Student: The target is a DUF4279 domain-containing protein from Odoribacteraceae, with this sequence: MIMEIDSYYFKISCELAITSEEVSVTDITKQLGVAPDRFFTKGQIFQSKHSGTQGEKTYNLWAISSSESIFEYENITSSLNELRSVLTGREDILRAMKLDVRYDTTLTIWIETDDAGIGLEIQEHDITFFNLVNYVHFTFLPNKIIDRDILG

The starting minibinder is: SDDLLREPFSAELRRFLRRAFRSADDDDDDDSSPSSFRIQVQRDPDGSETVTFRDDNGNRLVQRYAPGEDVPFLIPVR

Here is the predicted structure of the unmutated complex.
Amino acid sequence: MIMEIDSYYFKISCELAITSEEVSVTDITKQLGVAPDRFFTKGQIFQSKHSGTQGEKTYNLWAISSSESIFEYENITSSLNELRSVLTGREDILRAMKLDVRYDTTLTIWIETDDAGIGLEIQEHDITFFNLVNYVHFTFLPNKIIDRDILG
Amino acid sequence: SDDLLREPFSAELRRFLRRAFRSADDDDDDDSSPSSFRIQVQRDPDGSETVTFRDDNGNRLVQRYAPGEDVPFLIPVR
């Protein structure tokens, strides 16, 4: 019987989401020159999971995501760099959106781990990226079972 | 208006984050501005959580949350 190695694993992904009640997904796409991975349009009908009733989207959503990756430490920079690569050359557009009340921009970072604790070091280059958005949202999920089937 | 002011410790957390994040409006030439910061989340055996924020300038903020209490990690960057 092989002894289990005492290693902790971190499953990390991130998403940049831009929402607007006034600006369409098509117009956000044109401004950025980047197509979304996920979107919905104001007026779109959806089924509420919570109530089971039918609802209507009251705003537009444009979003891009990193891949979901597994690391042996809290490597958020690697996931953030995936988004930064897609957004190269669009920083001034993001800054303009941040200052424009028609938009809300949120960078969400998910960290799931089998460790009881999560320790992040937020580097200066991460802070530079964070400064392009209105909100940074961290979701920390410790004490989880991590599926390490990377080959799929 | 932002409802972040209704959170416990929001003024102190907001001041910490302002030092950690450079605002476009800040004409700040203070060379003691932090270049990074750390977030440590530790879940204790009773299910409570301790969240520690640290910067490179020795500023530290600790917030504790009861088991099952919502822990707000939405950070406004203004």
């Amino acid at each position: 019987m092989i002894m289990e190695i005492d290693s902790y694993y971190f499953k990390i992904s991130c998403e940049l989401a831009i929402t607007s009640e006034e600006v369409s997904v098509t117009d956000i796409t044109k401004q950025l020159g980047v197509a979304p991975d996920r979107f919905f349009t104001k007026g779109q009908i959806f089924q509420s999971k919570h109530s089971g009733t039918q609802g209507e989207k009251t705003y537009n959503l444009w979003a891009i995501s990193s891949s979901e990756s597994i690391f042996e430490y809290e490597n958020i920079t690697s996931s953030l760099n995936e988004l930064r690569s897609v957004l190269t050359g669009r920083e001034d557009i993001l800054r303009a959106m941040k200052l424009d009340v028609r938009y809300d921009t949120t960078l969400t970072i998910w960290i799931e781990t089998d460790d009881a604790g999560i320790g992040l070091e937020i580097q200066e280059h991460d802070i530079t990226f964070f400064n392009l958005v209105n909100y940074v949202h961290f979701t920390f999920l410790p004490n989880k079972i991590i599926d390490r089937d990377i080959l799929g | 208006s932002d409802d972040l002011l209704r959170e416990p410790f929001s003024a102190e957390l907001r001041r910490f984050l302002r030092r950690a994040f450079r605002s476009a409006d800040d004409d700040d030439d203070d060379d003691s501005s932090p270049s990074s910061f750390r977030i440590q989340v530790q879940r204790d055996p009773d299910g409570s959580e301790t969240v520690t924020f640290r910067d490179d300038n020795g500023n530290r903020l600790v917030q504790r949350y009861a088991p099952g209490e919502d822990v707000p990690f939405l950070i406004p960057v203004r």

All structures and binding outcomes here are computed predictions rather than measurements.

How would Phe73Glu change the binder's engagement with the target?

Tutor: It weakens predicted engagement, so the start remains the parent sequence. An aromatic ring in the binder's fourth strand becomes a negative charge, but neither design has a reliable placement on the target, so contacts cannot explain the loss.

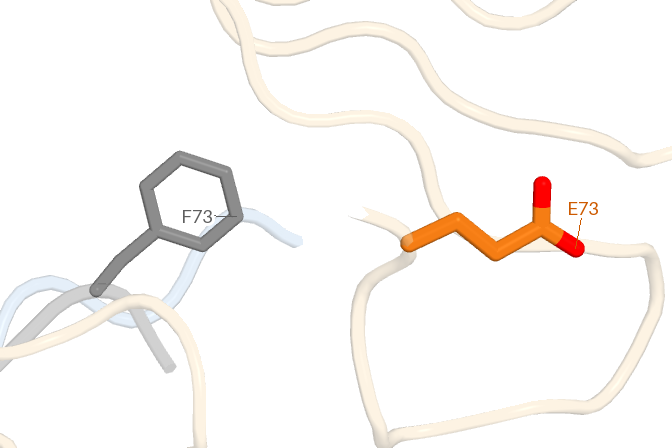
Phe73Glu with no target residue close enough to draw; close-ups show old side chains in gray, new ones in orange and target residues in blue. Each close-up shows one of several predicted models, with close polar atoms joined by dashes; the discussion ignores those that don't recur across predictions.

Student: Does the Phe37Glu + Arg38Lys + Gln42Arg + Glu49Asp variant lose predicted affinity?

Tutor: Yes, predicted affinity is lost, and the variant is dropped. Three substitutions lie in the first strand, and Glu49Asp in the second. Phe37Glu is chemically the most drastic, but with no dependable binding mode, none can be singled out.

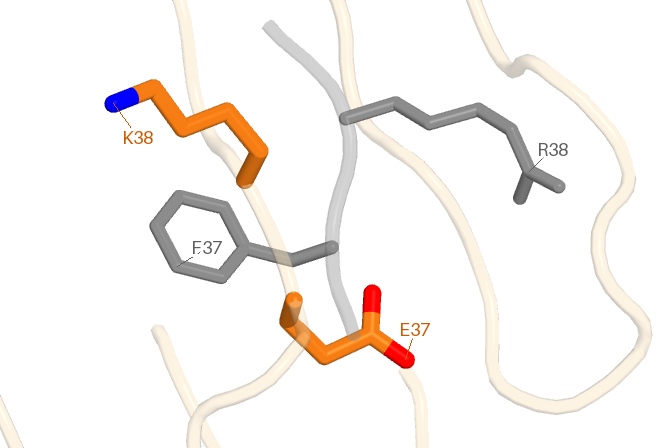
Phe37Glu + Arg38Lys, with the old binder overlaid on the new pose and no target residue nearby.

Student: Describe the change in predicted affinity resulting from Asp2Leu.

Tutor: Predicted affinity holds steady, and the parent sequence stays. The first helix trades an acid for a hydrophobic side chain, and where the binder sits remains uncertain.

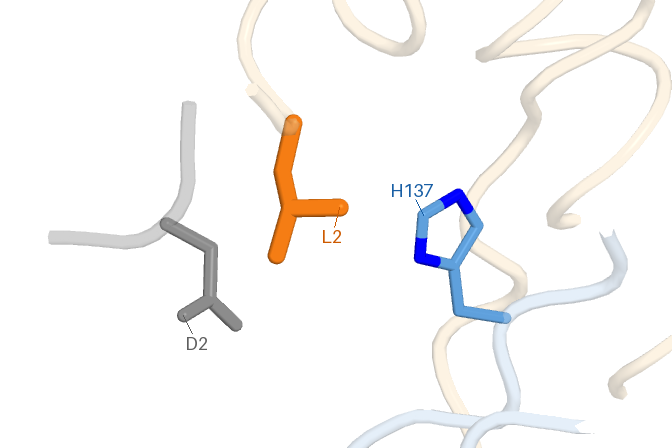
Asp2Leu in overlay, with target His137.

Student: Does Asp2Asn + Phe21Met + Leu74Ala represent an improvement in predicted binding?

Tutor: No, a predicted regression, so it is set aside. It removes a charge from the first helix, a ring from the second helix and bulk from the fourth strand. The docking is too uncertain to say which matters.

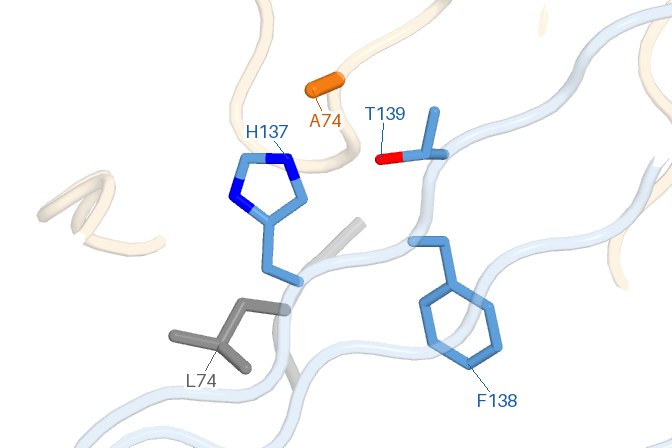
Leu74Ala in overlay, with target His137, Phe138 and Thr139.

Student: Were the binder to carry Ala20Gly + Val41Ile + Glu49Leu, how would it fare relative to the parent sequence?

Tutor: Likely worse, so none is kept. Glycine may loosen the second helix, while the other substitutions add hydrophobic bulk to the first two strands. There are no trustworthy contacts to settle the cause.

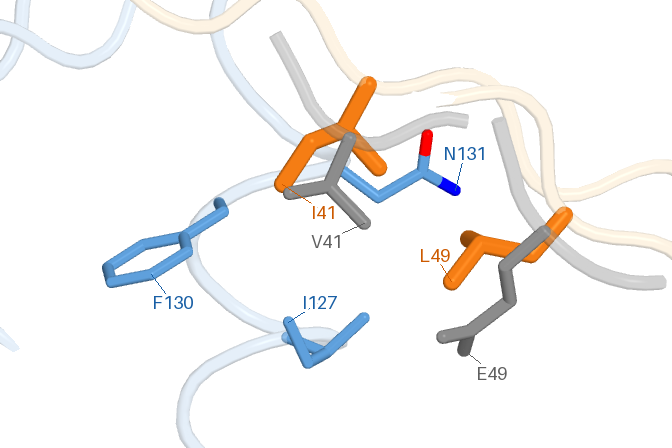
Val41Ile + Glu49Leu in overlay, with target Ile127, Phe130 and Asn131.

Student: How would Ala20Ile + Phe37Pro + Arg43Lys change engagement?

Tutor: It weakens modelled engagement and is discarded. The second helix gains a branched side chain, and the first strand takes proline and lysine. Proline lacks the backbone NH used in strand pairing, a possible cost, though the complex is still unresolved.

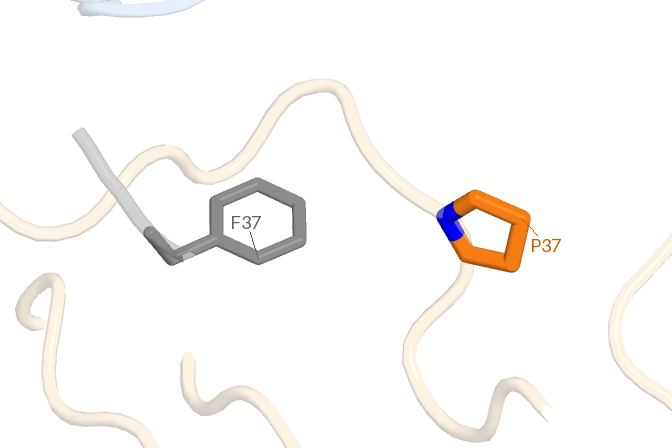
Phe37Pro in overlay, with no target residue in range.

Student: Does the Gln40Glu variant lose predicted affinity?

Tutor: No, predicted affinity is preserved, though the substitution is not adopted. The new first-strand glutamate only grazes target Ile118 and Gly119, neither of which offers a complementary charge.

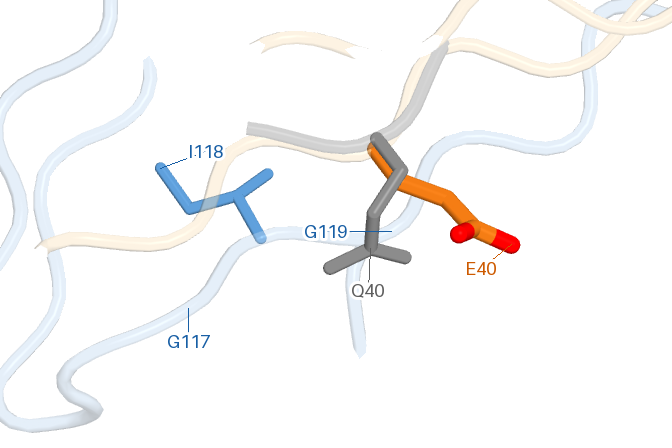
Gln40Glu, with target Gly117, Ile118 and Gly119.

Student: Describe the change in predicted affinity resulting from Pro72Glu.

Tutor: Predicted affinity rises, and this becomes the parent sequence. Where the proline version has no settled placement, Glu72 in the binder's fourth strand hydrogen-bonds to target His137 and rests against Thr139. Both the new polar partner and the removal of proline from a strand plausibly help.

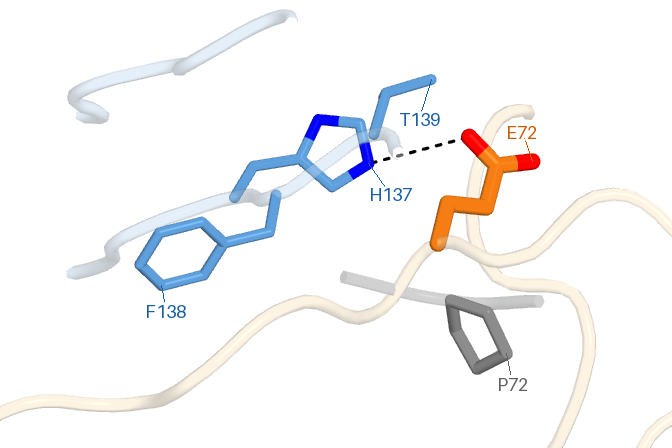
Pro72Glu in overlay, with target His137, Phe138 and Thr139.

Student: Does Asp2Leu + Ser35Arg + Gln40Asp + Leu74Ala improve predicted binding?

Tutor: Yes, a predicted improvement, and all four carry forward. In a binder loop, Arg35 forms a backbone hydrogen bond with target Glu124, which serine only brushes. Binder Asp40 gives up glutamine's hydrogen bond to the target's Ile118 backbone, Ala74 keeps target His137 but loses Tyr135, and Leu2 makes no lasting contact.

Elsewhere, binder Arg38 shifts its packing from target Glu121 to Gly119, and binder Glu72 trades its hydrogen bond to His137 for packing. No single substitution can claim the gain.

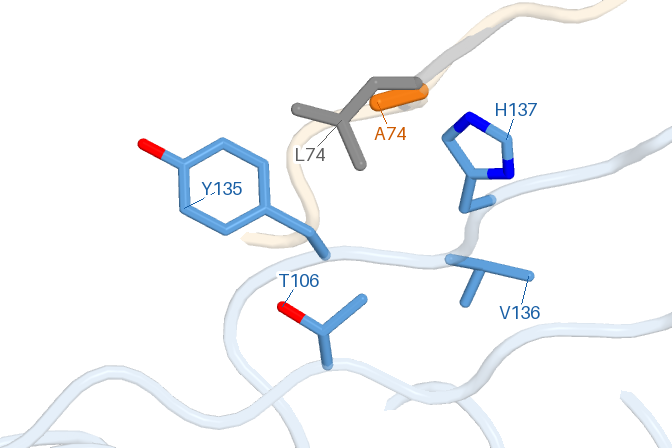
Leu74Ala, with target Thr106, Tyr135, Val136 and His137.

Student: Were the binder to carry Asp3Glu, how would it fare?

Tutor: Likely on par with the parent sequence, which is retained. Neither acid at this first-helix position contacts the target consistently.

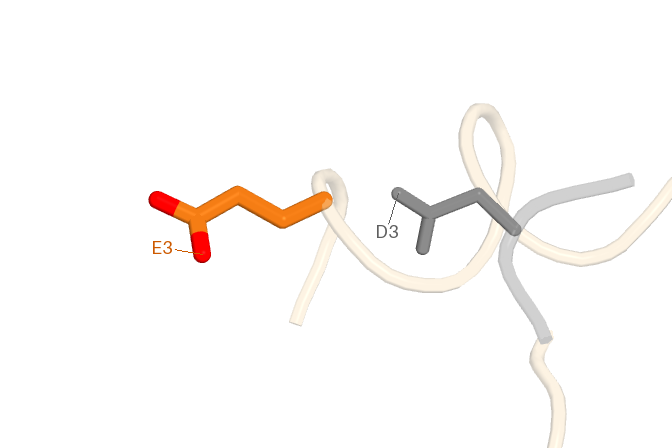
Asp3Glu in overlay, with no target residue nearby.

Student: How would Leu13Ala + Phe37Leu + Val77Met change engagement?

Tutor: It strengthens predicted engagement, giving a new parent sequence. In the binder's terminal loop, Val77 packs against target Asn131 alone, whereas the longer, flexible methionine also reaches Phe130, Val133, Asn134, Tyr135 and Val136. Binder Leu37 keeps the backbone bond to target Ile122 but loses the ring's packing against Ile122 and Ile127. Position 13, in the second helix, has no steady contact either way, and binder Arg35 now leans on target Glu124. Methionine looks the likeliest contributor, but it is not tested alone.

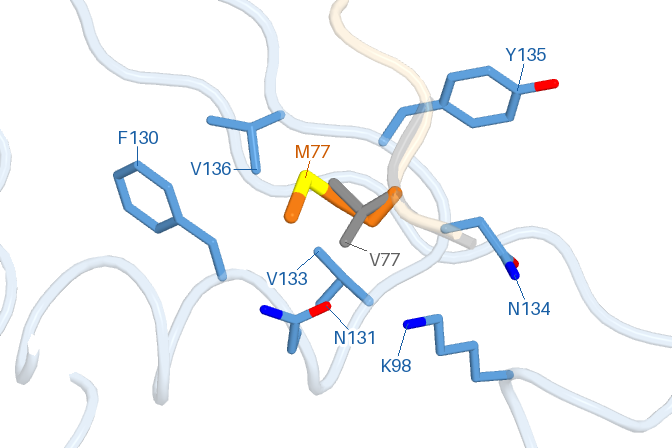
Val77Met, with target Phe130, Asn131 and Val133 through Val136.

Student: Does the Glu72Val + Pro76Thr + Arg78Lys variant lose predicted affinity?

Tutor: Yes, the predicted loss is large, and it is rejected. Binder Val72 still lies against target His137 and Thr139, but cannot make the side-chain hydrogen bond to His137 that glutamate shows in the current parent sequence. Binder Thr76 meets target Tyr135 as proline does, and terminal Lys78 only skims target Lys98 and Asn134. The lost bond is a plausible cause, though the other substitutions may share the blame.

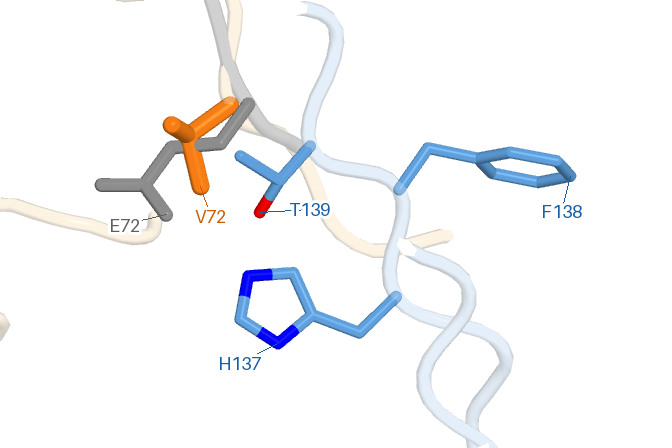
Glu72Val, with target His137, Phe138 and Thr139.

Student: Describe the change in predicted affinity resulting from Val71Asn.

Tutor: Predicted affinity falls sharply, so valine stays. Either residue in this fourth-strand position bonds to the backbone of target Phe140 and packs against it, so local contacts do not explain the drop. Valine's hydrophobicity and preference for strands probably suit a site beside an aromatic ring better. Farther away, binder Arg35 also loses its packing and salt bridge with target Glu124.

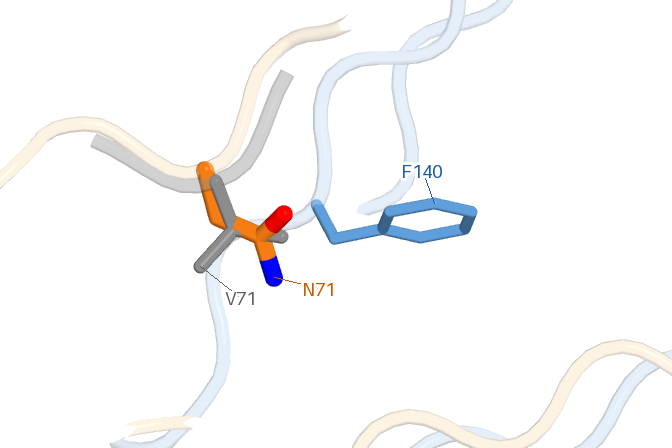
Val71Asn, with target Phe140.

Student: Does Asp40Glu + Ala74Val + Pro76Val + Met77Val represent an improvement in predicted binding?

Tutor: No, a large predicted regression, and the parent sequence stands. Binder Val77 retains packing with target Asn131 and the backbone bond to Asn134, but surrenders the rest of methionine's reach. Binder position 40 remains peripheral, Val76 still meets target Tyr135, and Val74 adds contact with that tyrosine. Shortening residue 77 is the leading suspect, though not an isolated one.

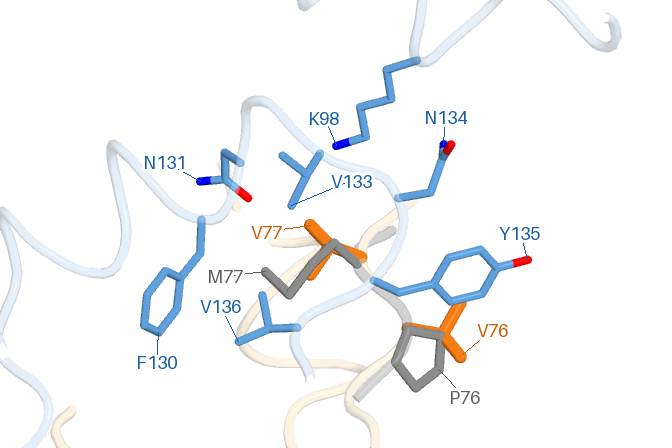
Met77Val + Pro76Val, with target Phe130, Asn131 and Val133 through Val136.

Student: Were the binder to carry Asp3Glu + Glu49Thr + Arg78Asn, how would it fare?

Tutor: Likely better than the parent sequence, which it replaces. Binder Glu3 has no steady partner, Thr49 loses a faint touch on target Pro142, and Asn78 grazes target Lys98 as arginine does. Binder Arg43 gains packing against target Ala116. Removing a positive charge near Lys98 might help, but the contacts offer little explanation.

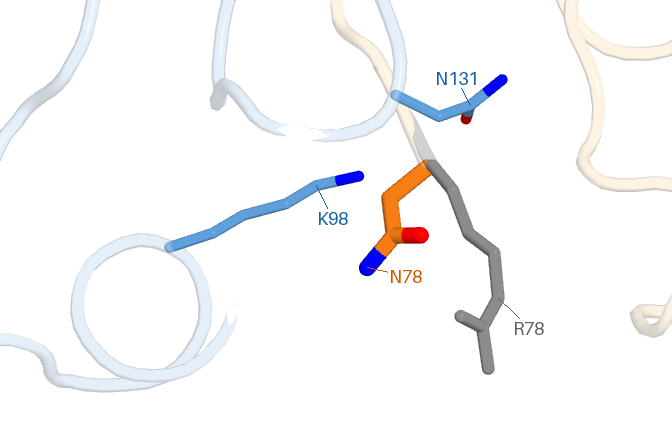
Arg78Asn, with target Lys98 and Asn131.

Student: How would Phe21Leu + Arg35Ser + Leu37Phe change engagement?

Tutor: It leaves predicted engagement about unchanged and is not kept. Binder Leu21 loses target Phe130 while holding Ile127 and Asn131. Binder Ser35 has only glancing contacts, giving up arginine's salt bridge, packing and backbone bond with target Glu124 and its hydrogen bond to Thr128. Binder Phe37 regains packing against target Ile122. Either that compensates, or the lost contacts matter less than they appear to.

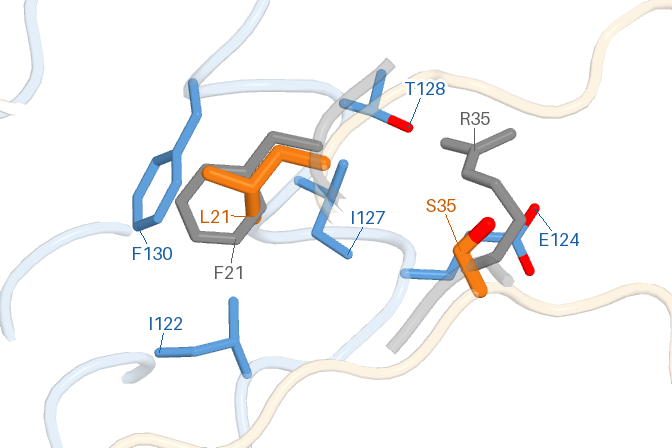
Arg35Ser + Phe21Leu, with target Ile122, Glu124, Ile127, Thr128 and Phe130.

Student: Does the Arg6Trp variant lose predicted affinity?

Tutor: No, it gains predicted affinity and becomes the parent sequence. Neither residue at this first-helix position contacts the target steadily, so the effect seems indirect. Binder Leu2 now packs against target Tyr135, Leu5 against target His137, and Phe21 against target Phe138 instead of Ile127. Binder Glu72 and Ile75 lose packing with target His137 and Phe138, respectively. Tryptophan may reposition the helix so that its leucines meet the target.

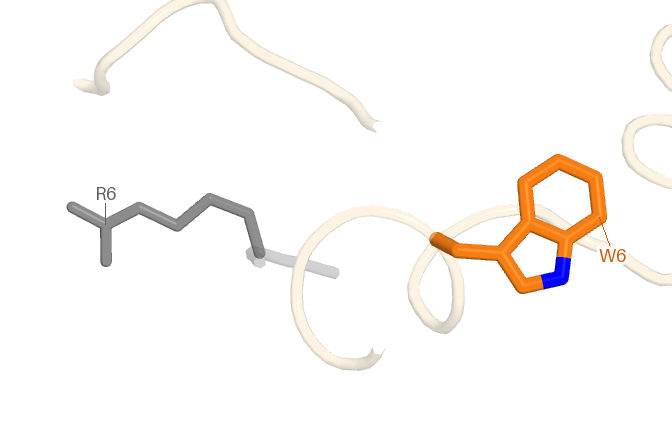
Arg6Trp in overlay, with no target residue close enough to draw.

Student: Describe the change in predicted affinity resulting from Leu2Asp + Pro76Val + Met77Val.

Tutor: Predicted affinity falls steeply, and the variant is dropped. Binder Asp2 loses all of leucine's packing against target Thr106, Tyr135 and His137. Binder Val77 again covers less surface than methionine, Val76 keeps target Tyr135, and binder Ser23 stops packing against target Asn131. Lost hydrophobic coverage is a reasonable inference, but both variants that remove Met77 also replace Pro76, so their effects cannot be separated.

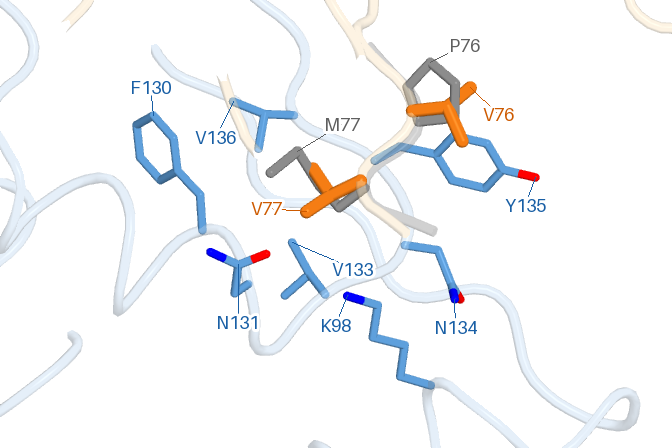
Met77Val + Pro76Val, with target Lys98, Phe130, Asn131 and Val133 through Val136.

Student: Which design is best overall?

Tutor: The one produced by Arg6Trp, which has a confidently modelled interface and is predicted to bind far better than the start: SLELLWEPFSAEARRFLRRAFRSADDDDDDDSSPRSLRIDVQRDPDGSTTVTFRDDNGNRLVQRYAPGEDVEFAIPMN

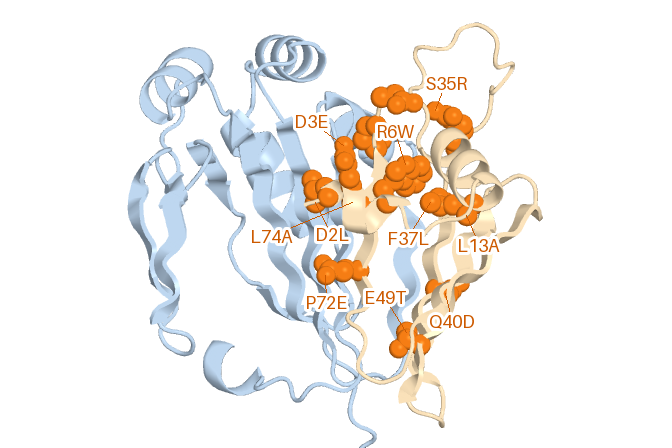
The whole final complex, with the target pale blue, the binder pale orange and side chains that differ from the start as orange spheres.

Student: What does this target want from a binder?

Tutor: The predictions favor backbone pairing along two target strands. Binder residues 35, 37, 39, 41 and 43 pair with the target stretch from Glu124 back to Ala116, while binder residues 71, 73, 75 and 77 pair with target Phe140, Phe138, Val136 and Asn134.

Around that framework, they favor hydrophobic side chains. Binder Phe21, Ile39, Val41, Val71 and Phe73 cover the target's Phe138 and Phe140 surface, and a long residue such as Met77 reaches target Phe130 and Val136. Binder Leu2 and Leu5 cover the patch around target Tyr135 and His137, apparently helped by Trp6, although Leu2 alone does nothing evident for the starting design.

Among polar residues, binder Glu72 facing target His137 has the clearest support. Binder Arg38 and Arg35 form salt bridges with target Glu121 and Glu124, though Arg35 can be replaced in one combination without predicted cost.

The predictions argue against proline at binder position 72, asparagine at 71 and glutamate at 73. With less certainty, because these substitutions come in groups, they also discourage valine at 72, replacing Pro76, shortening Met77 or returning an acid to position 2 once that helix meets the target.